# A minibinder against a GNAT family N-acetyltransferase

The target is a GNAT family N-acetyltransferase from Paenibacillaceae. All structures and binding effects here are model predictions, so experiments could tell a different story.

Target sequence: MFHREGVVILIRKAFLSDSQEIARLSSQLGYPVNVSQLEERLQYISNHNDHIVYVMESSHVLFGWIHANVRFLIESTPFVEIAGLVVDSAYRGNGIGKQLVQACEQWAAESGFTKIRVRTNQTRSDAVQFYNRIGFTIKKSQHVLDKEI

Starting binder: KYTREDIDELTEALEEVLEALEALADDGKPLIIFAFVDPDKGTFRLRVRRSDDGDDEDDEDGKVIDFTVVDDDVEAIKDQLEDLLERIKELQEQ

The 94-residue binder lays strand 1 alongside a target strand, making backbone hydrogen bonds to the target's Val7, Ile9 and Ile11. Binder helix 1 covers the target's Val8, Leu10 and Phe15, while strand 2 reaches the target helix carrying Gln99 and Gln106.

Each variant is compared with the baseline, the best design so far, which is initially the starting binder. Edited residues always belong to the binder, and the partners they contact belong to the target.

## Strand 1 and the surrounding loops

Loop residue Thr3 grazes Phe15, and Asp38 on strand 1 forms a salt bridge with Lys13 near the like-charged Glu110. What do Thr3Leu and Asp38Glu do?

Result: Predicted binding stays about the same, and the baseline stands. Leu3 still only grazes Phe15. The longer Glu38 rests against Lys13 and hydrogen-bonds to Tyr54, apparently an even trade for the salt bridge.

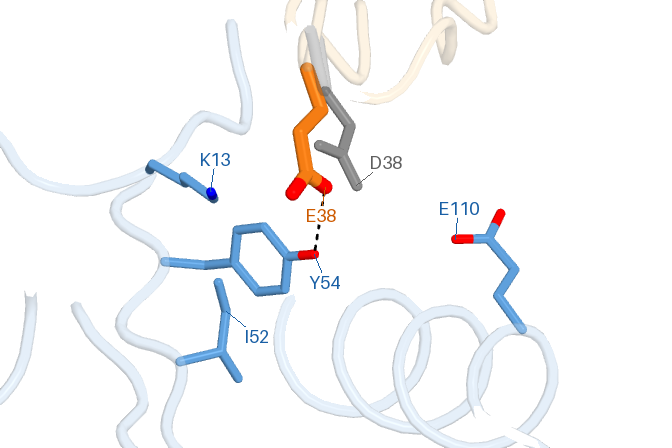
Asp38Glu near target Lys13, Tyr54 and Glu110, with the old side chain gray, the new one orange and target residues blue. Here and below, any dashes link polar atoms that lie close in one sampled model; the text goes by what most predictions agree on, which may be fewer bonds.

Ile7 on helix 1 contacts Leu10, Arg12 and Phe15; Phe36 on strand 1 sits against Ile11, Tyr54 and Ala103; loop residue Asp56 has no lasting partner. How do Ile7Arg, Phe36Trp and Asp56Glu fare?

Result: The variant is predicted to weaken binding greatly and is dropped. Its placement is unreliable, so explanations are tentative: arginine brings positive charge near target Arg12, and tryptophan may overfill its site.

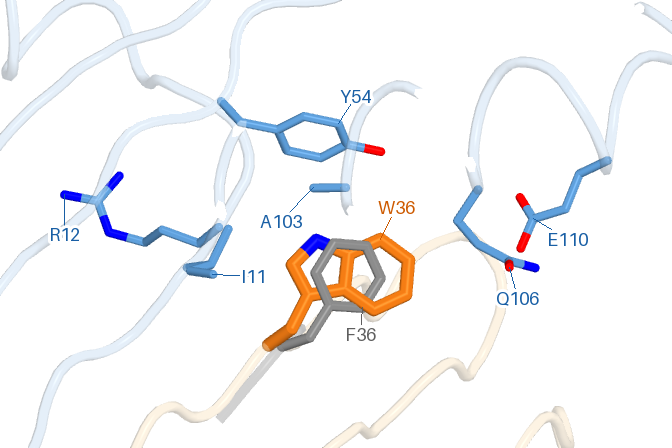
Phe36Trp with target Ile11, Tyr54, Ala103 and Gln106.

Ile33 on strand 1 pairs its backbone with Val7 and Ile9, and loop residue Ser51 brushes His3. What follows from Ile33Arg and Ser51Ala, together with Phe36Met at the Ile11, Tyr54 and Ala103 site?

Result: Predicted binding falls sharply, with no dependable binding position, and the edits are discarded. Replacing a strand-favoring hydrophobic residue with arginine may unsettle strand 1, though that edit is not isolated.

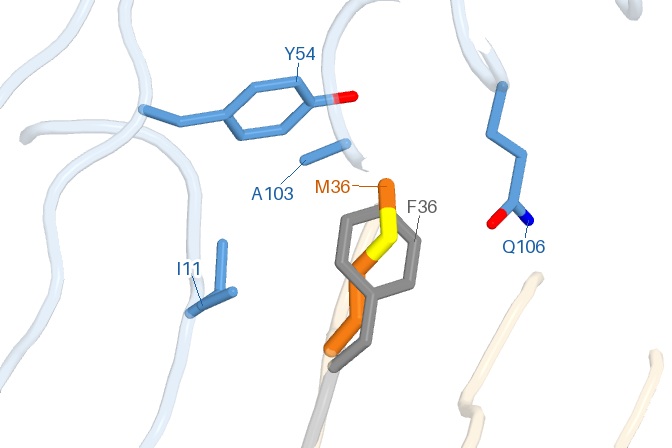
Phe36Met beside target Ile11, Tyr54 and Ala103.

Glu22 on helix 1 skims Gly6, Pro30 in the loop before strand 1 rests on Arg4 and Glu5, and loop residue Glu57 has no regular partner. What about Glu22Phe, Pro30Tyr and Glu57Val?

Result: This set is predicted to weaken binding severely and is left behind. The complex is too uncertain to read, but the new aromatic rings could crowd the target's N-terminal loop.

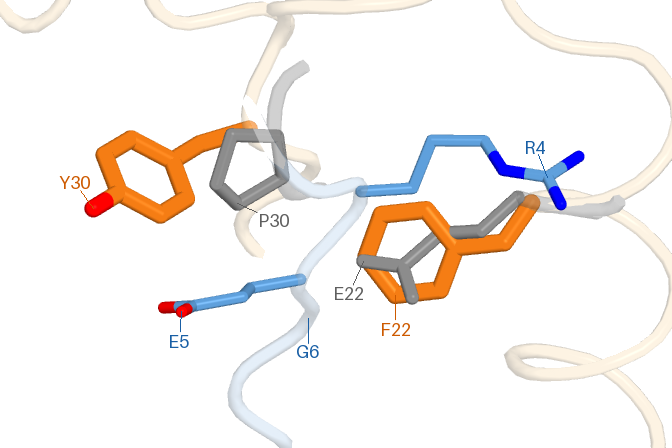
Pro30Tyr and Glu22Phe near target Arg4, Glu5 and Gly6.

Among the binder's loop residues, Lys41 leans on Glu110, while Glu57 and Asp59 make no consistent contact. Do Lys41Pro, Glu57Gln and Asp59Glu change anything?

Result: Predicted binding is essentially unchanged, so the baseline remains. Pro41 still meets Glu110, and Gln57 touches Asn94 and hydrogen-bonds to the backbone of Gly93 and Gly95. Binder Asp40 loses its salt bridge to Lys13, perhaps offsetting the gain.

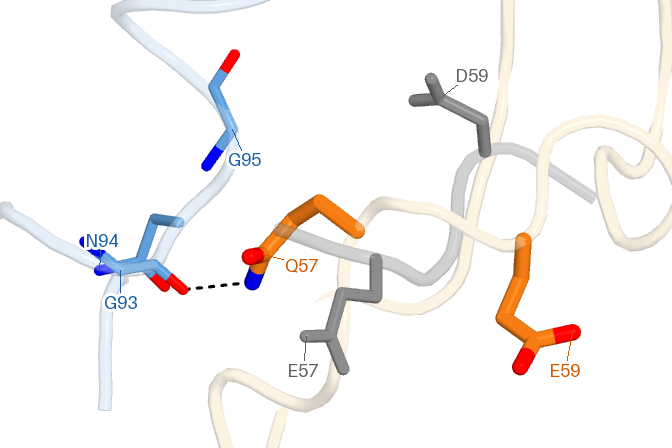
Glu57Gln and Asp59Glu near target Gly93, Asn94 and Gly95, with the old binder overlaid on the new pose.

Ala35 on strand 1 makes backbone hydrogen bonds to Ile9 and Ile11. What happens with Ala35Ile plus Asp59Asn, at a loop position without a partner?

Result: A large loss of binding is predicted, and neither edit is kept. Ile35 retains the backbone bonds and reaches Leu10, but the binder shifts, and its Arg4 leaves target Glu57 and His60. The extra bulk probably wedges the proteins into a poorer arrangement.

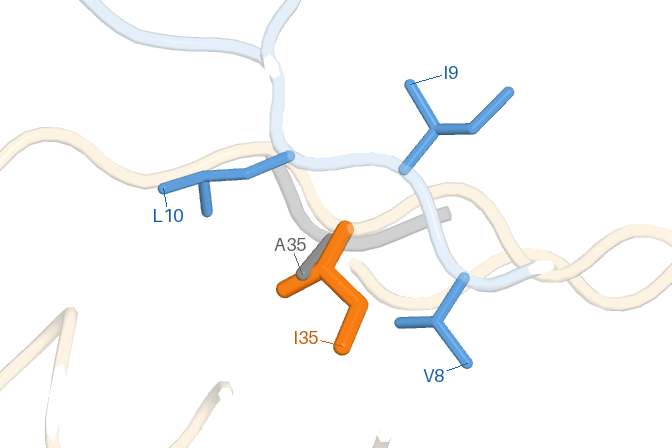
Ala35Ile against target Val8, Ile9 and Leu10.

## Helix 1 and the side chains of strand 1

Leu18 on helix 1 covers Gly6, Val7 and Val8, and Pro30 lies against Arg4 and Glu5. How does the design respond to Leu18Tyr and Pro30Asn?

Result: The pair is predicted to weaken binding and is rejected. Tyr18 only brushes Val7 and Val8, and Asn30 keeps Arg4 alone. Binder Glu15 and Ile32 also lose Val8 and Val7 respectively, suggesting that the ring fits poorly here.

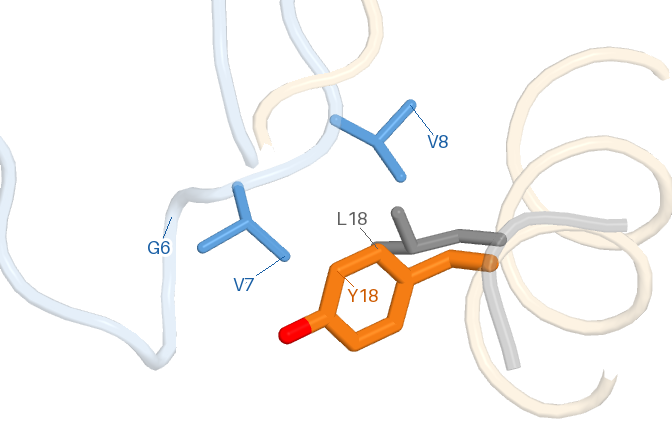
Leu18Tyr beside target Gly6, Val7 and Val8.

On helix 1, Ile7 meets Leu10, Arg12 and Phe15, and Thr11 grazes Leu10. On strand 1, Phe34 contacts Ile9 and Gln99. What do Ile7Leu, Thr11Ser and Phe34Gly bring?

Result: Binding is predicted to be much weaker, and the baseline holds. Leu7 and Ser11 preserve their contacts, but Gly34 hardly reaches Ile9, and binder Arg45 loses its hydrogen bond to Gln106. Glycine is the likeliest cause, since it leaves Ile9 uncovered and makes strands more flexible.

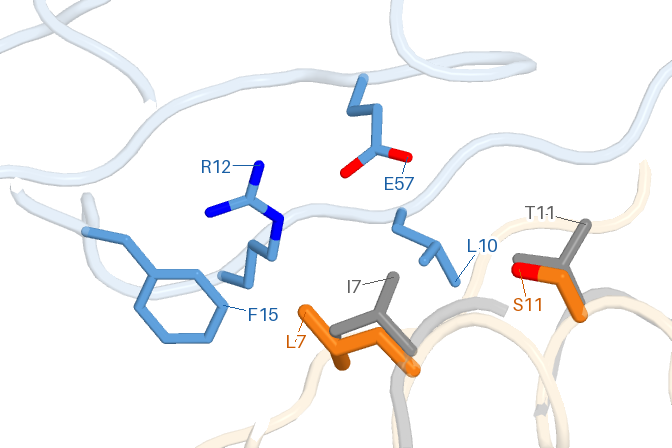
Ile7Leu and Thr11Ser near target Leu10, Arg12 and Phe15.

On strand 1, Ile32 touches Val7 and Ile9, and Phe36 touches Ile11, Tyr54 and Ala103. Loop residue Asp40 forms a salt bridge with Lys13. What is the effect of Ile32Met, Phe36Tyr and Asp40Glu?

Result: Together they are predicted to weaken binding and are set aside. Met32 loses Ile9, Tyr36 loses Tyr54, and Glu40 scarcely reaches Lys13. Each swap is conservative, yet any of these lost contacts could contribute.

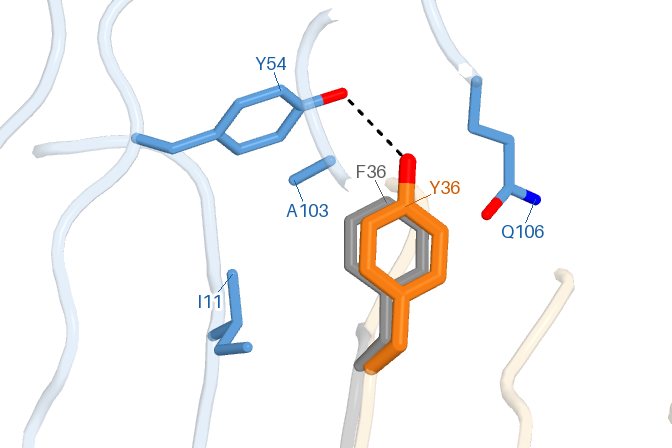
Phe36Tyr among target Ile11, Tyr54, Ala103 and Gln106.

Val37 on strand 1 bonds to Ile11 through its backbone, next to where Phe36 meets Ile11, Tyr54 and Ala103. How do Phe36Met and Val37Phe compare with the baseline?

Result: Predicted binding hardly moves, and the edits are not adopted. Met36 keeps the ring's partners, and Phe37 keeps the backbone pairing. Flexible, nonpolar methionine seems able to fill this site, which points to Ile33Arg or Ser51Ala as the cause of the earlier loss.

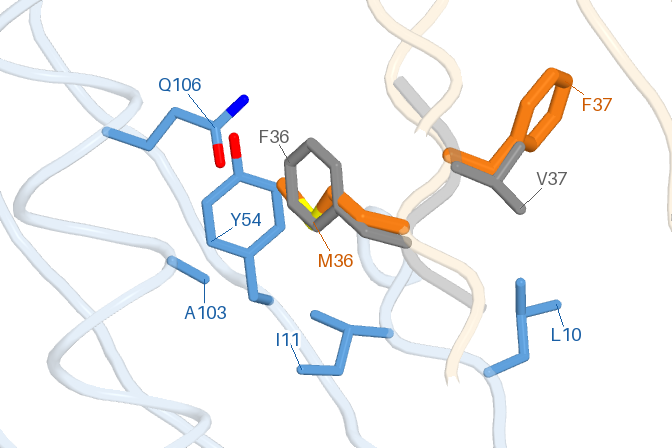
Phe36Met and Val37Phe with target Leu10, Ile11, Tyr54 and Ala103.

Leu18 lies over Gly6, Val7 and Val8, while Ile33 pairs with Val7 and Ile9. What comes of Leu18Val and Ile33Phe?

Result: They are predicted to weaken binding drastically and go no further. No trustworthy complex emerges. Valine may be too short to reach the target, or phenylalanine may disrupt the packing around strand 1.

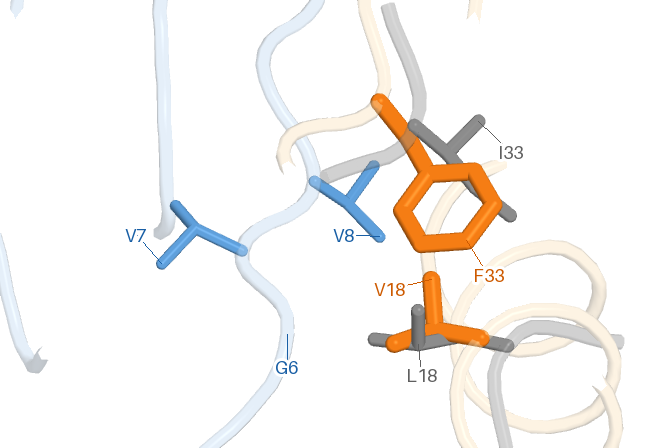
Ile33Phe and Leu18Val near target Gly6, Val7 and Val8.

## Strands 1 and 2

Phe34 contacts Ile9 and Gln99, Arg45 on strand 2 hydrogen-bonds to Gln106, and Glu93 on helix 2 has no steady partner. Where do Phe34Thr, Arg45Asn and Glu93Ala lead?

Result: This variant is predicted to strengthen binding and becomes the baseline, with all three edits carried forward. Thr34 sits against Ile9 and Ile11, while Asn45 only skims Gln106. Binder Phe36 gains Gln106, and binder Tyr2 and Asp38 rest on Lys13. Smaller side chains may let the surfaces settle together, and threonine, unlike glycine, favors a strand and still covers Ile9. No single edit can be credited.

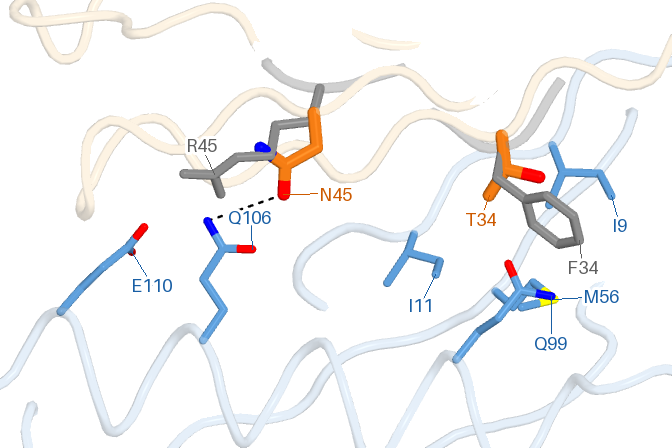
Phe34Thr and Arg45Asn with target Ile9, Ile11, Gln99 and Gln106.

Leu31 on strand 1 makes a backbone hydrogen bond to Val7, and binder Glu57 now lightly touches Gly93, Asn94, Gly95 and Lys98. What do Leu31Lys and Glu57Gln do?

Result: Predicted binding drops steeply, so both are discarded. Lys31 keeps the backbone bond, but Gln57 has no lasting contact, and a salt bridge from binder Asp59 to Lys98 disappears. Glu57Gln was tolerated in an earlier combination, so suspicion leans toward lysine disturbing hydrophobic packing, although the contacts do not show this.

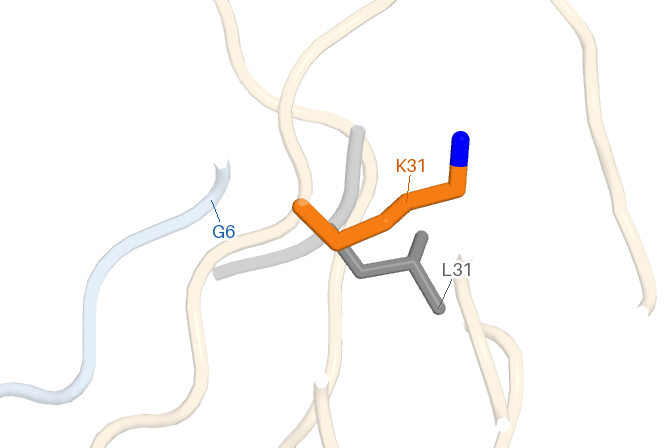
Leu31Lys near target Gly6.

## Helix 1 and the target's strand edge

On helix 1, Arg4 forms a salt bridge with target Glu57 and rests on His60, close to the like-charged Arg12. Asp8 hydrogen-bonds to His60, and loop residue Asp52 has no partner. How do Arg4Ile, Asp8Gly and Asp52Pro fare?

Result: The variant is predicted to weaken binding substantially and is not retained. Ile4 touches only Phe15, and Gly8 holds nothing. Losing these polar links probably outweighs any relief from repulsion by target Arg12, and glycine may also loosen the helix.

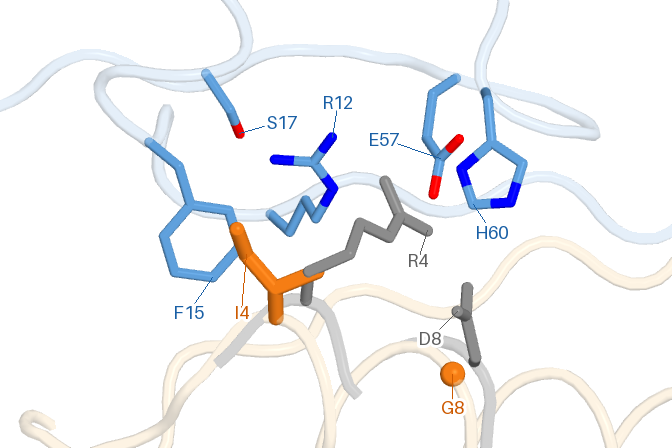
Arg4Ile and Asp8Gly near target Arg12, Phe15, Glu57 and His60.

Binder Arg4 engages target Glu57 and His60, and Ile33 pairs with Val7 and Ile9. What if Arg4Ile is combined with Ile33Arg?

Result: Far weaker binding is predicted, without a reliable placement, and the baseline stays. Both edits have appeared in other large losses, so either could be responsible, by removing a salt bridge or unsettling the paired strand.

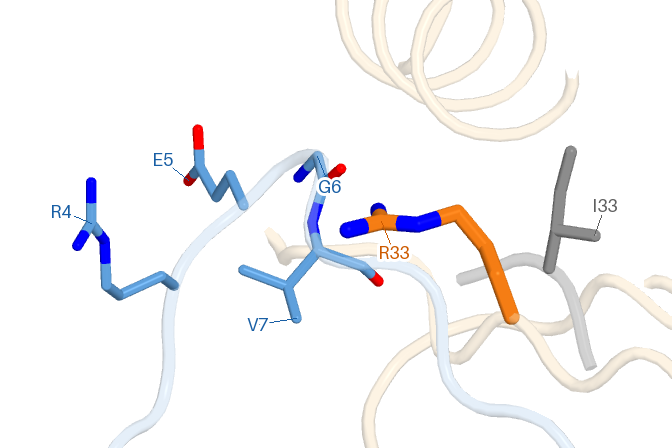
Ile33Arg near target Arg4, Glu5, Gly6 and Val7.

Leu18 covers Gly6, Val7 and Val8, whereas Asp52 makes no consistent contact. What follows from Leu18Ala and Asp52Glu?

Result: These edits are predicted to weaken binding heavily and are dropped. Neither new residue holds the target, and binder Ile7 loses Leu10. New polar links, from binder Glu22 to the Gly6 backbone and from binder Asp38 to Lys13, apparently cannot replace leucine's hydrophobic cover.

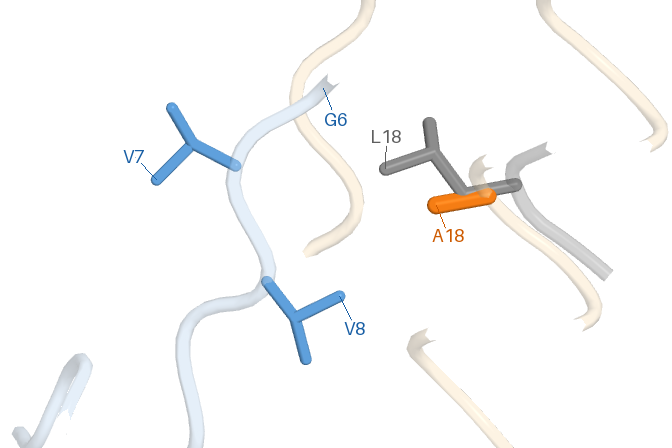
Leu18Ala beside target Gly6, Val7 and Val8.

## The flanks of the paired strand

In the loop before strand 2, Lys41 now rests on Trp107 and hydrogen-bonds to Ser111. Thr43 on strand 2 hydrogen-bonds to Glu110. What is the effect of Lys41Ile and Thr43Ile?

Result: The pair is predicted to strengthen binding, and both edits enter the baseline. Ile41 lies against Trp107 and Glu110, and Ile43 against Gln106 and Glu110. Covering the tryptophan ring and the carbon stems of polar side chains plausibly gains more than exposed hydrogen bonds, which compete with water.

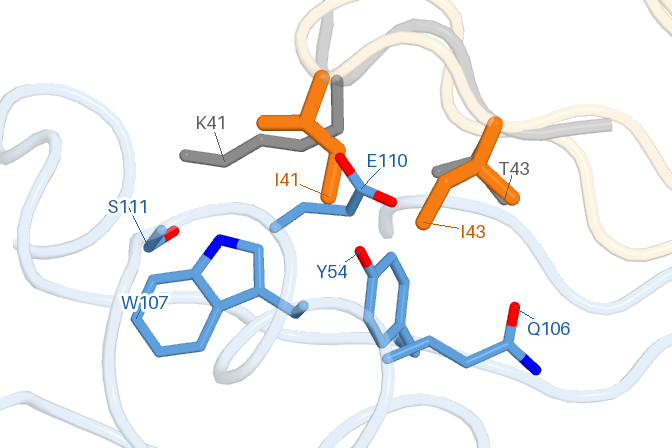
Lys41Ile and Thr43Ile with target Gln106, Trp107, Glu110 and Ser111.

Leu18 contacts Gly6, Val7 and Val8, Pro30 now touches only Glu5, and loop residue Gly54 has no partner. What about Leu18Ile, Pro30Gln and Gly54Ala?

Result: Weaker binding is predicted, and the baseline is kept. Gln30 hydrogen-bonds to the Glu5 backbone and touches Val7, but Ile18 retains only Gly6, and binder Ile7 loses Leu10. Isoleucine matches leucine in size, so its earlier branching may be what spoils the fit.

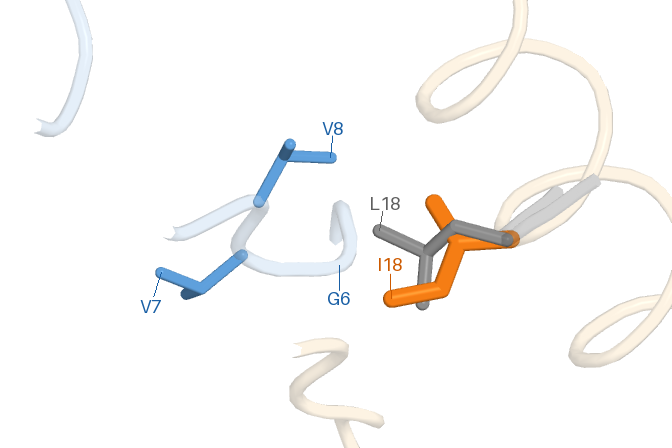
Leu18Ile next to target Gly6, Val7 and Val8.

## What this target wants from a binder

The best design carries Phe34Thr, Lys41Ile, Thr43Ile, Arg45Asn and Glu93Ala. It is predicted to bind far more strongly than the start, with a confidently modelled interface.

Final binder: KYTREDIDELTEALEEVLEALEALADDGKPLIITAFVDPDIGIFNLRVRRSDDGDDEDDEDGKVIDFTVVDDDVEAIKDQLEDLLERIKELQAQ

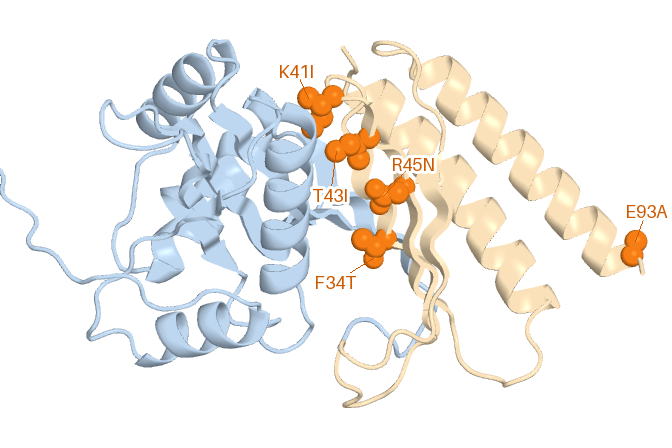
The final complex, with the target pale blue, the binder pale orange and side chains that differ from the start as orange spheres.

The predictions favor a binder strand paired with target Val7, Ile9 and Ile11. Along it, they favor hydrophobic Leu31, Ile32 and Ile33, a compact threonine at 34 and a small alanine at 35. Binder position 36 suits phenylalanine, or possibly methionine, against target Ile11, Tyr54 and Ala103.

On one flank, they favor binder Leu18 over target Gly6 to Val8, with binder Arg4 and Asp8 holding target Glu57 and His60. On the other, they favor isoleucines at binder positions 41 and 43 against target Gln106, Trp107 and Glu110, with the shorter Asn45 nearby.

Choices to avoid, all inferred from combined edits, are positive charge at binder positions 31 and 33, glycine at 34, added bulk at 33 or 35, larger rings at 36, and replacing binder Arg4, Leu18 or Pro30.